The target is Holliday junction resolvase from Paenibacillus.

Target sequence: MKITVDIAPMGAVRMTQRSKFTSAAAQRYLNYKRLIGYTVKNHIKTAINGPVSVRMRFYYPIPQSFTKAQKQAARDGSKRPVVKPDIDNVVKGCFDALNKIAWTDDNHVVEESSSKWYSDRPRIEIEIEELGA

Starting minibinder sequence: DEDEEKRLEAELKRLEKKLHDARAAASAAIGKYIDGGETDPEDARATRKALANYKKVYDQVVAVRRKLAPLQ

Predicted complex (target, then binder):
């Protein structure tokens, strides 16, 4: 199944009990995870308990500072994001958000692939499949 | 043209702030609904309303970005 979350990709933020009260970054990450988790929960009513294959596409916002040529290359996919957040951080953010929601435990994910793109529509596309049916 | 581009850029800045606020509001509604055990129908309604507003603002941002694309 394919799920789209209409939010610009964000890297995982390590949170302590105290940082929840004092860190704007920690609050943005909490908000981010809540939107992802709730969106996916509307499509997956019961966490998958079998082996899972997941594919993620992260669509980053096109910087307004790009030249016209750079913006066009970003739109057509020939210019890829070589910027923060790193792909491992955005993947971790999604796994943090989806654990016990899409799958019963992260260890059920036996295949993972991910990619970074630009788009005028910043979003996360998540394809989730139970294997071995 | 250049006047339309400047108008759309100003609108984009305004909508991006509105989007930030709508995301925070949707998260707060989700959090309240979850903290109540996901059973309170008024919290469920408030969550759906906040997410609909977030989606509306999100689509407005995207629409402005798409209008800017041929001008830039």
């Amino acid at each position: 199944m394919k799920i789209t979350v209409d939010i610009a990709p964000m890297g995982a933020v390590r949170m302590t009990q105290r940082s929840k009260f004092t860190s704007a970054a920690a609050q943005r990450y909490l908000n981010y995870k809540r939107l992802i988790g709730y969106t996916v929960k509307n499509h997956i009513k019961t966490a998958i308990n079998g082996p899972v294959s997941v594919r993620m596409r992260f669509y980053y916002p096109i910087p307004q500072s790009f030249t016209k040529a750079q913006k066009q290359a970003a739109r057509d996919g020939s210019k890829r994001p070589v910027v923060k957040p790193d792909i491992d951080n955005v993947v971790k953010g999604c796994f943090d958000a989806l654990n016990k929601i899409a799958w019963t435990d992260d260890n059920h994910v036996v295949e993972e692939s991910s990619s970074k793109w630009y788009s005028d529509r910043p979003r996360i596309e998540i394809e989730i499949e139970e294997l071995g049916a | 043209d250049e006047d339309e581009e400047k108008r759309l850029e100003a609108e984009l800045k305004r909508l991006e702030k509105k989007l930030h606020d709508a995301r925070a509001a949707a998260s707060a509604a989700i959090g309240k609904y979850i903290d109540g055990g996901e059973t309170d129908p008024e919290d469920a309604r408030a969550t759906r309303k906040a997410l609909a507003n977030y989606k509306k603002v999100y689509d407005q941002v995207v629409a402005v970005r798409r209008k800017l694309a041929p001008l830039q």

All structures and outcomes here are computed predictions, not experimental measurements.

## Trial 1: position 54

Does mutating the binder's tyrosine 54 to arginine give a stronger predicted binder than the starting design?

Prediction: No, an equivalent one. Like tyrosine, arginine reaches from the binder's second helix to hydrogen-bond with the backbone of target Asp6 and rest against target Leu35. Elsewhere, binder Arg65 loses contact with target Asp120, and binder Ala69 with target Arg75. The starting design remains the working design.

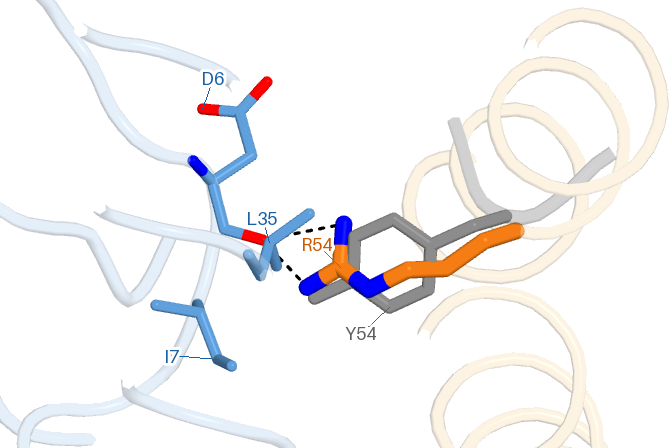
Tyrosine 54 to arginine near target Asp6, Ile7 and Leu35, with the old side chain gray, the new one orange and target residues blue. These views use one predicted model apiece and draw its polar contacts as dashes; the text goes by what most predictions agree on, which may be fewer bonds.

## Trial 2: positions 51 and 65

Is mutating the binder's leucine 51 to glutamine and arginine 65 to glutamate neutral for predicted binding?

Prediction: No, it is highly detrimental. In the working design, Leu51 lies against target Tyr38, and Arg65 against target Asp120 and Pro122. The variant cannot be placed reliably on the target. Lost hydrophobic contact or repulsion from Asp120 could contribute, but the two effects cannot be separated.

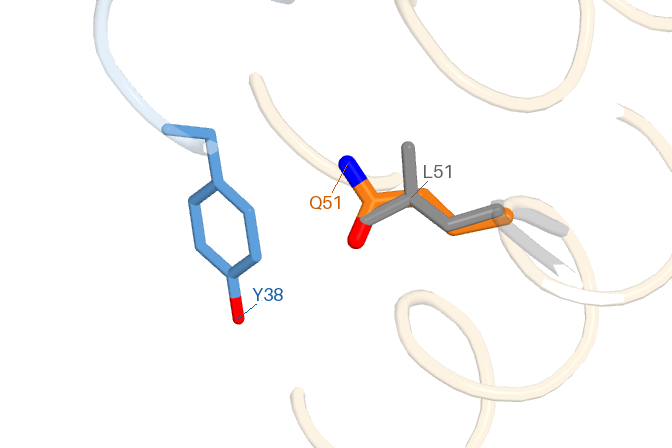
Leucine 51 to glutamine beside target Tyr38, with the variant overlaid on the working design's pose.

## Trial 3: position 65

Would mutating the binder's arginine 65 to valine make it bind any differently in the model?

Prediction: Yes, much more weakly. The long arginine reaches target Asp120 and Pro122, whereas the variant has no dependable binding pose. A short, nonpolar valine may suit this charged target loop poorly, though the old contacts alone do not explain so large a loss.

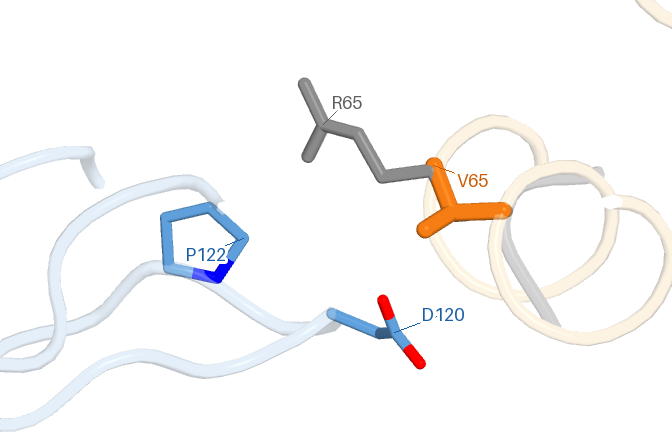
Arginine 65 to valine near target Asp120 and Pro122, superimposed on the working design's pose.

## Trial 4: positions 30 and 58

What is the net effect on predicted binding of mutating the binder's isoleucine 30 to methionine and tyrosine 58 to alanine?

Prediction: A large net loss. Ile30, on the first helix, nestles against target Arg34, Leu35 and Tyr38. Binder Tyr58 touches target Asp6 and Arg121 and hydrogen-bonds to the backbone of Pro122. With one side chain reshaped and the other's ring removed, the binder's placement becomes uncertain. Either mutation could be responsible.

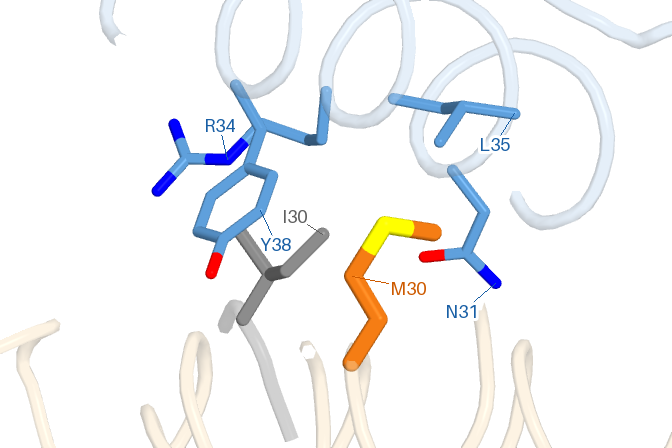
Isoleucine 30 to methionine among target Asn31, Arg34, Leu35 and Tyr38.

## Trial 5: positions 58 and 62

Does a binder with tyrosine 58 mutated to histidine and valine 62 to tryptophan retain, exceed or fall short of the working design's predicted binding?

Prediction: It falls far short. The original residues sit a helical turn apart, both against target Arg121. Shrinking one and greatly enlarging the other may spoil that fit, but the variant yields no trustworthy pose to check.

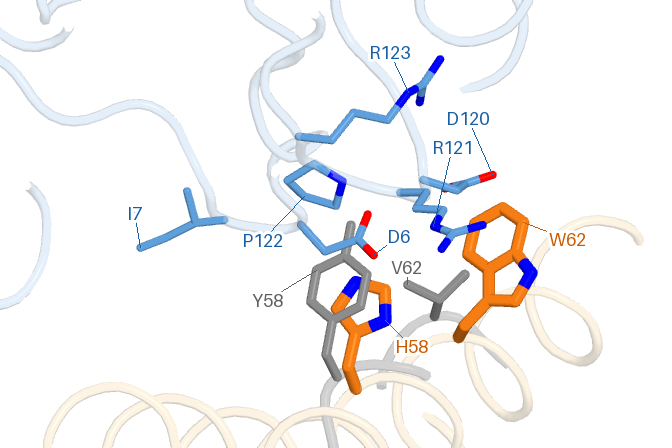
Tyrosine 58 to histidine and valine 62 to tryptophan near target Asp6, Ile7 and Asp120 through Arg123.

## Trial 6: positions 55 and 65

How does predicted affinity change on mutating the binder's lysine 55 to arginine and arginine 65 to glutamate?

Prediction: It falls sharply. Lys55 sits near the like charge of target Arg121, and arginine keeps that charge. Glutamate introduces a negative charge where binder Arg65 meets target Asp120. Repulsion is plausible, but the new contacts are uncertain and neither mutation is tested alone.

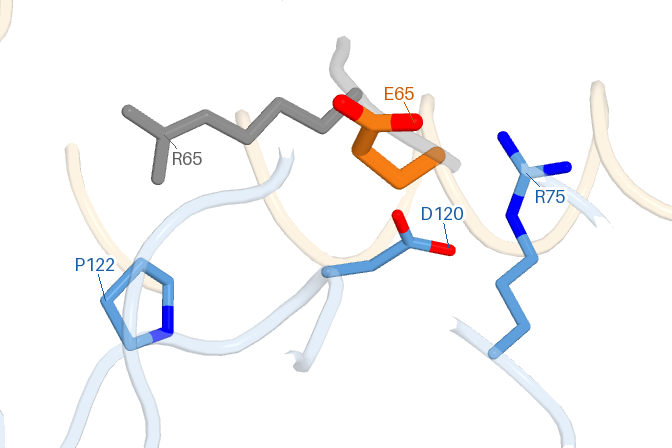
Arginine 65 to glutamate with target Arg75, Asp120 and Pro122.

## Trial 7: position 54

Does mutating the binder's tyrosine 54 to phenylalanine give a stronger predicted binder than the working design?

Prediction: No, a much weaker one. Phenylalanine keeps the ring but lacks the hydroxyl, and no convincing pose emerges. Since arginine preserves the hydrogen bond to the backbone of target Asp6 and is tolerated, a hydrogen-bond donor seems to matter more here than an aromatic ring.

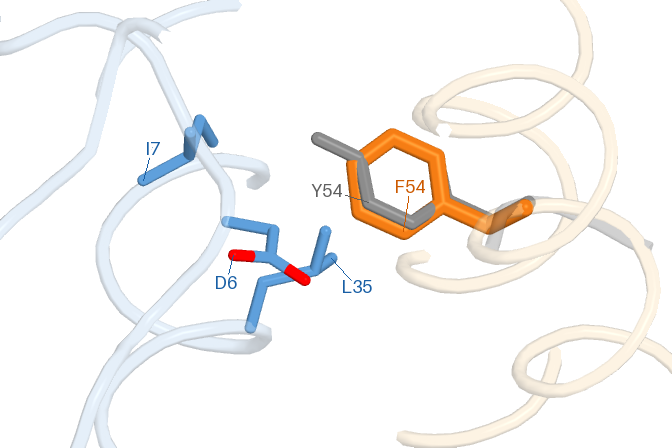
Tyrosine 54 to phenylalanine near target Asp6, Ile7 and Leu35, overlaid on the working design's pose.

## Trial 8: position 24

Is mutating the binder's alanine 24 to serine neutral as far as predicted binding goes?

Prediction: Yes, neutral. Alanine makes no consistent target contact from this spot on the first helix, while serine adds a hydrogen bond to target Asn31. The new bond may only repay the cost of taking both polar groups away from water. The working design keeps alanine.

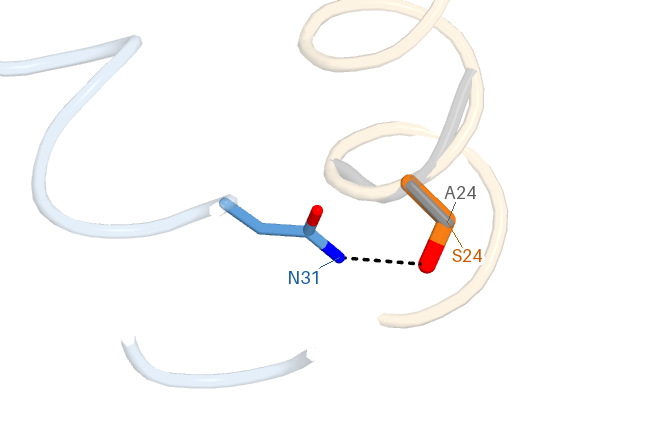
Alanine 24 to serine beside target Asn31.

## Trial 9: position 47

Would mutating the binder's threonine 47 to valine be expected to make it bind any differently?

Prediction: No, essentially no differently. These similarly shaped side chains both rest against target Tyr38, suggesting that threonine's hydroxyl is dispensable. As in trial 1, the contacts of binder Arg65 with target Asp120 and binder Ala69 with target Arg75 disappear. The mutation is not kept.

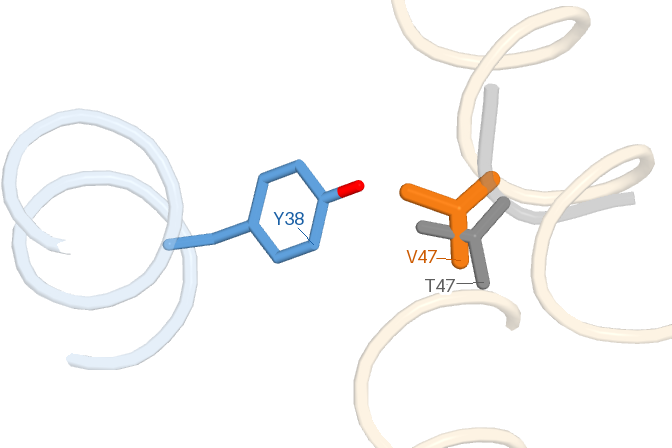
Threonine 47 to valine beside target Tyr38.

## Trial 10: positions 62 and 65

What is the net effect on modelled binding of mutating the binder's valine 62 to tyrosine and arginine 65 to asparagine?

Prediction: No net effect. Tyr62 keeps valine's contact with target Arg121 and also reaches Asp120. Binder Asn65 only grazes target Asp120 and gives up Pro122, and binder Ala69 leaves target Arg75. Arginine is therefore replaceable in this setting, perhaps because the tyrosine compensates. Neither mutation is carried forward.

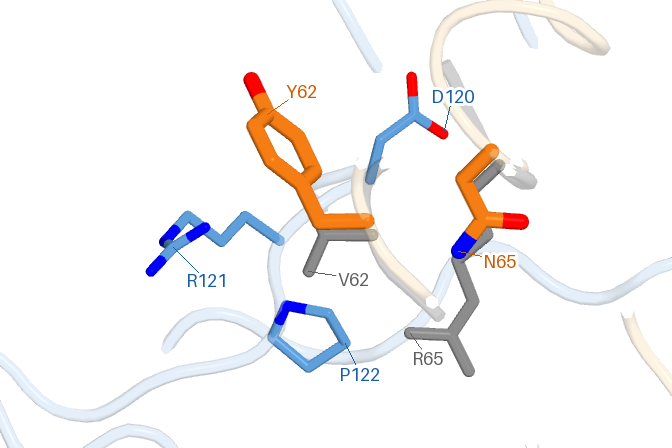
Valine 62 to tyrosine and arginine 65 to asparagine with target Asp120, Arg121 and Pro122.

## Trial 11: positions 12 and 54

Does a binder with leucine 12 mutated to glycine and tyrosine 54 to phenylalanine retain, exceed or fall short of the working design's predicted binding?

Prediction: It falls short. Glycine loses leucine's glancing contact with target Gln64. Phenylalanine only brushes target Asp6, without tyrosine's hydrogen bond or its contact with target Leu35. This agrees with trial 7, although the contacts do not explain why the loss is milder here.

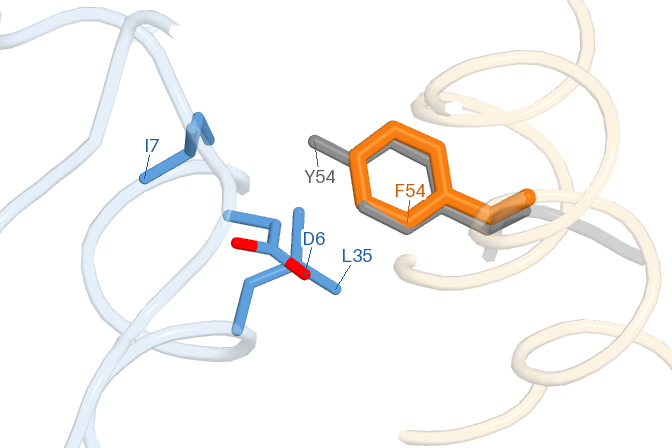
Tyrosine 54 to phenylalanine with target Asp6, Ile7 and Leu35.

## Trial 12: position 58

What happens to predicted affinity on mutating the binder's tyrosine 58 to histidine?

Prediction: It falls steeply. Histidine still touches target Asp6 and Arg121 and hydrogen-bonds to the backbone of Pro122, so the contacts do not account for the drop. The smaller, more polar ring may fill the site less well. This mutation alone could explain the loss in trial 5.

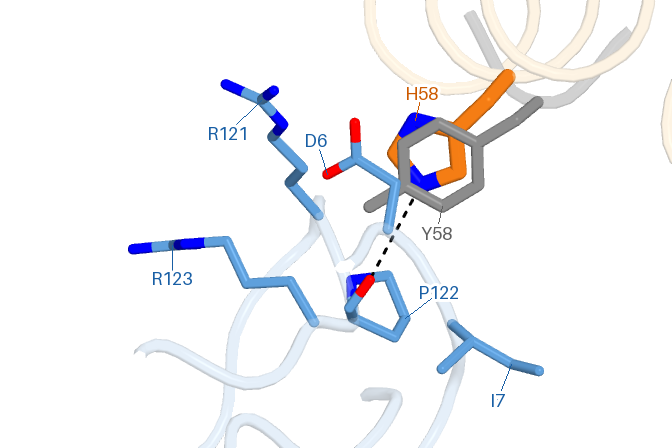
Tyrosine 58 to histidine among target Asp6, Ile7, Arg121, Pro122 and Arg123.

## Trial 13: position 58

Does mutating the binder's tyrosine 58 to glutamate give a stronger predicted binder than the working design?

Prediction: No, a far weaker one. The model finds no reliable placement for the variant. Glutamate could in principle pair with target Arg121, but it removes the ring and brings negative charge toward target Asp6. Taken with the histidine result, this suggests that the site prefers a large aromatic side chain.

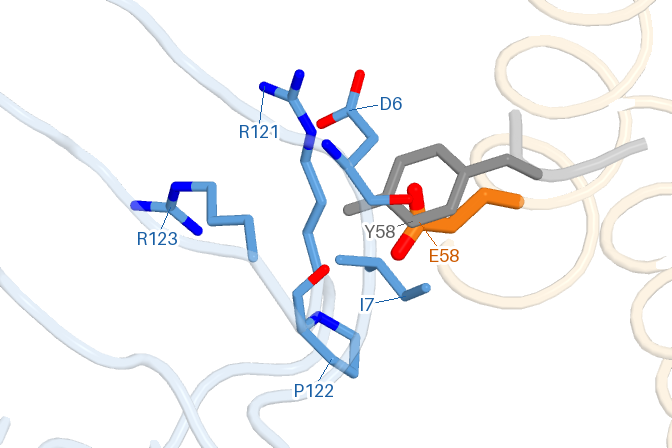
Tyrosine 58 to glutamate among target Asp6, Ile7, Arg121, Pro122 and Arg123.

## Trial 14: position 51

Is mutating the binder's leucine 51 to phenylalanine a neutral change for predicted binding?

Prediction: No, it is highly beneficial. Both residues lie against target Tyr38, but phenylalanine probably offers that ring a broader, flatter partner. Binder Ser27 also gains contact with target Arg34, while binder Tyr33 leaves target Tyr38 and binder Ala69 leaves target Arg75. This variant becomes the working design.

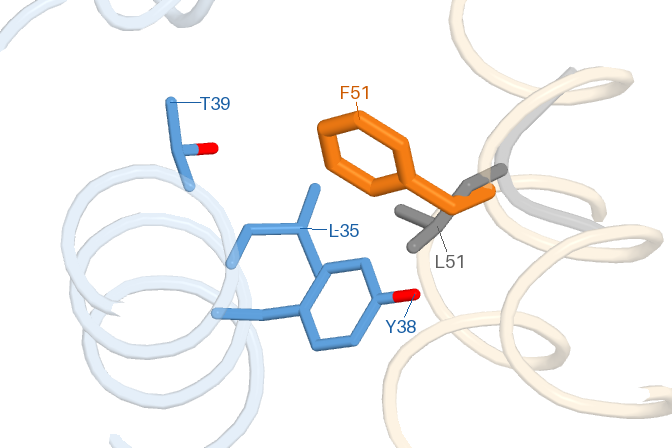
Leucine 51 to phenylalanine near target Leu35, Tyr38 and Thr39.

## Trial 15: position 30

Would mutating the binder's isoleucine 30 to methionine be expected to make it bind differently from the new working design?

Prediction: Yes, much more weakly. Methionine keeps the contacts with target Arg34 and Tyr38 but loses Leu35, which binder Phe51 now touches instead. The compact, branched isoleucine appears to fit this part of the target helix better than a flexible, unbranched chain, and it stays.

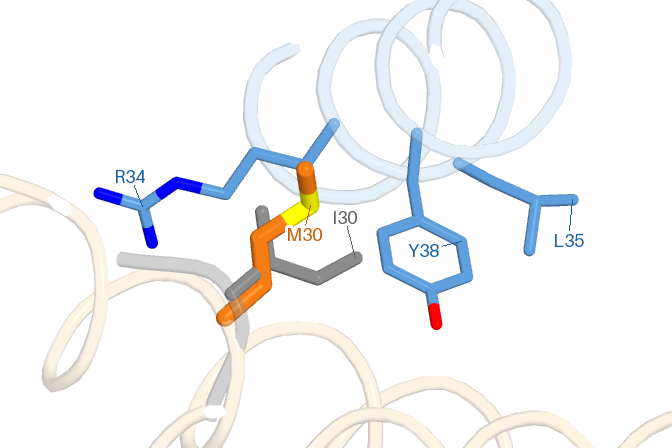
Isoleucine 30 to methionine with target Arg34, Leu35 and Tyr38.

## Trial 16: positions 33 and 51

What is the net effect on predicted binding of mutating the binder's tyrosine 33 to tryptophan and phenylalanine 51 to tyrosine?

Prediction: A net gain. Tyr33 has no consistent target contact in the working design, whereas the larger tryptophan reaches target Tyr38 and Lys41. Binder Tyr51 stays against target Tyr38, touches Leu35 and adds a hydrogen bond to Thr39. A backbone hydrogen bond between binder Ser27 and target Arg34 is lost. Either mutation or both may supply the gain, and both enter the working design.

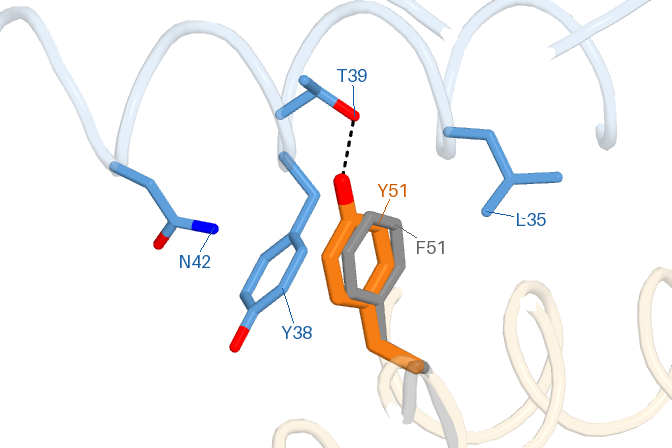
Phenylalanine 51 to tyrosine near target Leu35, Tyr38, Thr39 and Asn42.

## Trial 17: positions 54 and 55

Does a binder with tyrosine 54 mutated to methionine and lysine 55 to glutamate retain, exceed or fall short of the working design's predicted binding?

Prediction: It falls far short. Both original residues engage target Asp6 in the working design, the tyrosine through its hydrogen bond and the lysine through a salt bridge. Methionine's side chain cannot donate that bond, and glutamate may repel the aspartate. The variant's pose is uncertain, and neither mutation is kept.

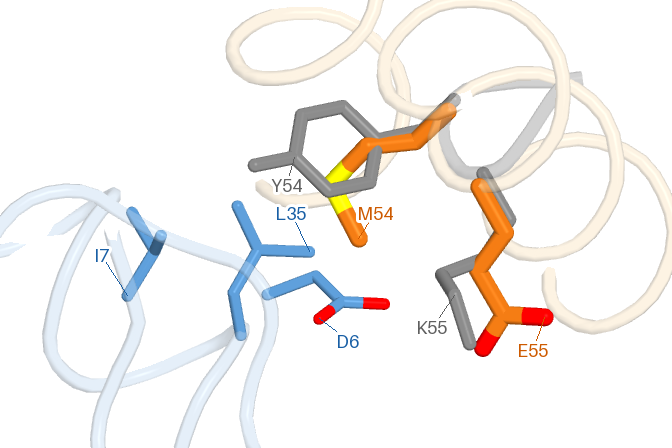
Tyrosine 54 to methionine and lysine 55 to glutamate near target Asp6, Ile7 and Leu35, superimposed on the working design's pose.

## Trial 18: position 23

How does predicted affinity change on mutating the binder's arginine 23 to isoleucine?

Prediction: It rises. Both side chains reach from the first helix to target Ile7 and Leu35, but isoleucine probably suits this hydrophobic patch better than a flexible, charged arginine. The backbone hydrogen bond between binder Ser27 and target Arg34 also returns. The mutation joins the working design.

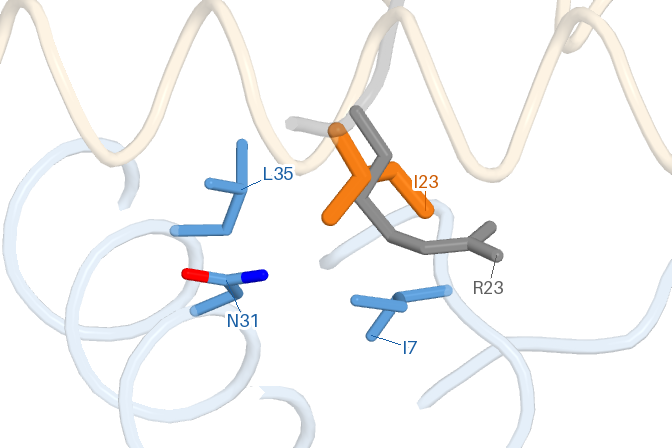
Arginine 23 to isoleucine near target Ile7, Asn31 and Leu35.

## What the predictions favor

The best design overall comes from trial 18 and is predicted to bind far more strongly than the start. Its net mutations are arginine 23 to isoleucine, tyrosine 33 to tryptophan and leucine 51 to tyrosine.

Final sequence: DEDEEKRLEAELKRLEKKLHDAIAAASAAIGKWIDGGETDPEDARATRKAYANYKKVYDQVVAVRRKLAPLQ

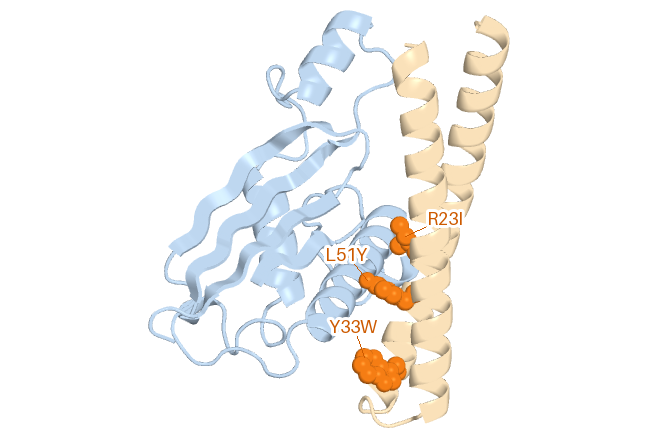
The final complex, with the target pale blue, the binder pale orange and side chains that differ from the start as orange spheres.

The predictions favor hydrophobic and aromatic cover for target Ile7, Leu35 and Tyr38. On the binder, that means isoleucine at positions 23 and 30 and an aromatic ring at 51. Tyrosine at 51, which hydrogen-bonds to target Thr39, is favored in combination with tryptophan at 33.

Around target Asp6, Arg121 and Pro122, they favor side chains that pack while hydrogen-bonding to the target backbone: tyrosine or arginine at binder position 54, and tyrosine at 58. The final model also has salt bridges from binder Glu38, Lys55 and Asp59 to target Lys41, Asp6 and Arg121 respectively, though none is tested alone.

On the binder, the predictions argue against methionine at 30, losing the donor at 54, and histidine or glutamate at 58. Position 65 calls for caution despite making no contact in the final model: valine fares poorly, as do both pairs containing glutamate, while asparagine is tolerated alongside tyrosine at 62. An extra hydrogen bond, as from serine at 24, does not by itself improve predicted binding.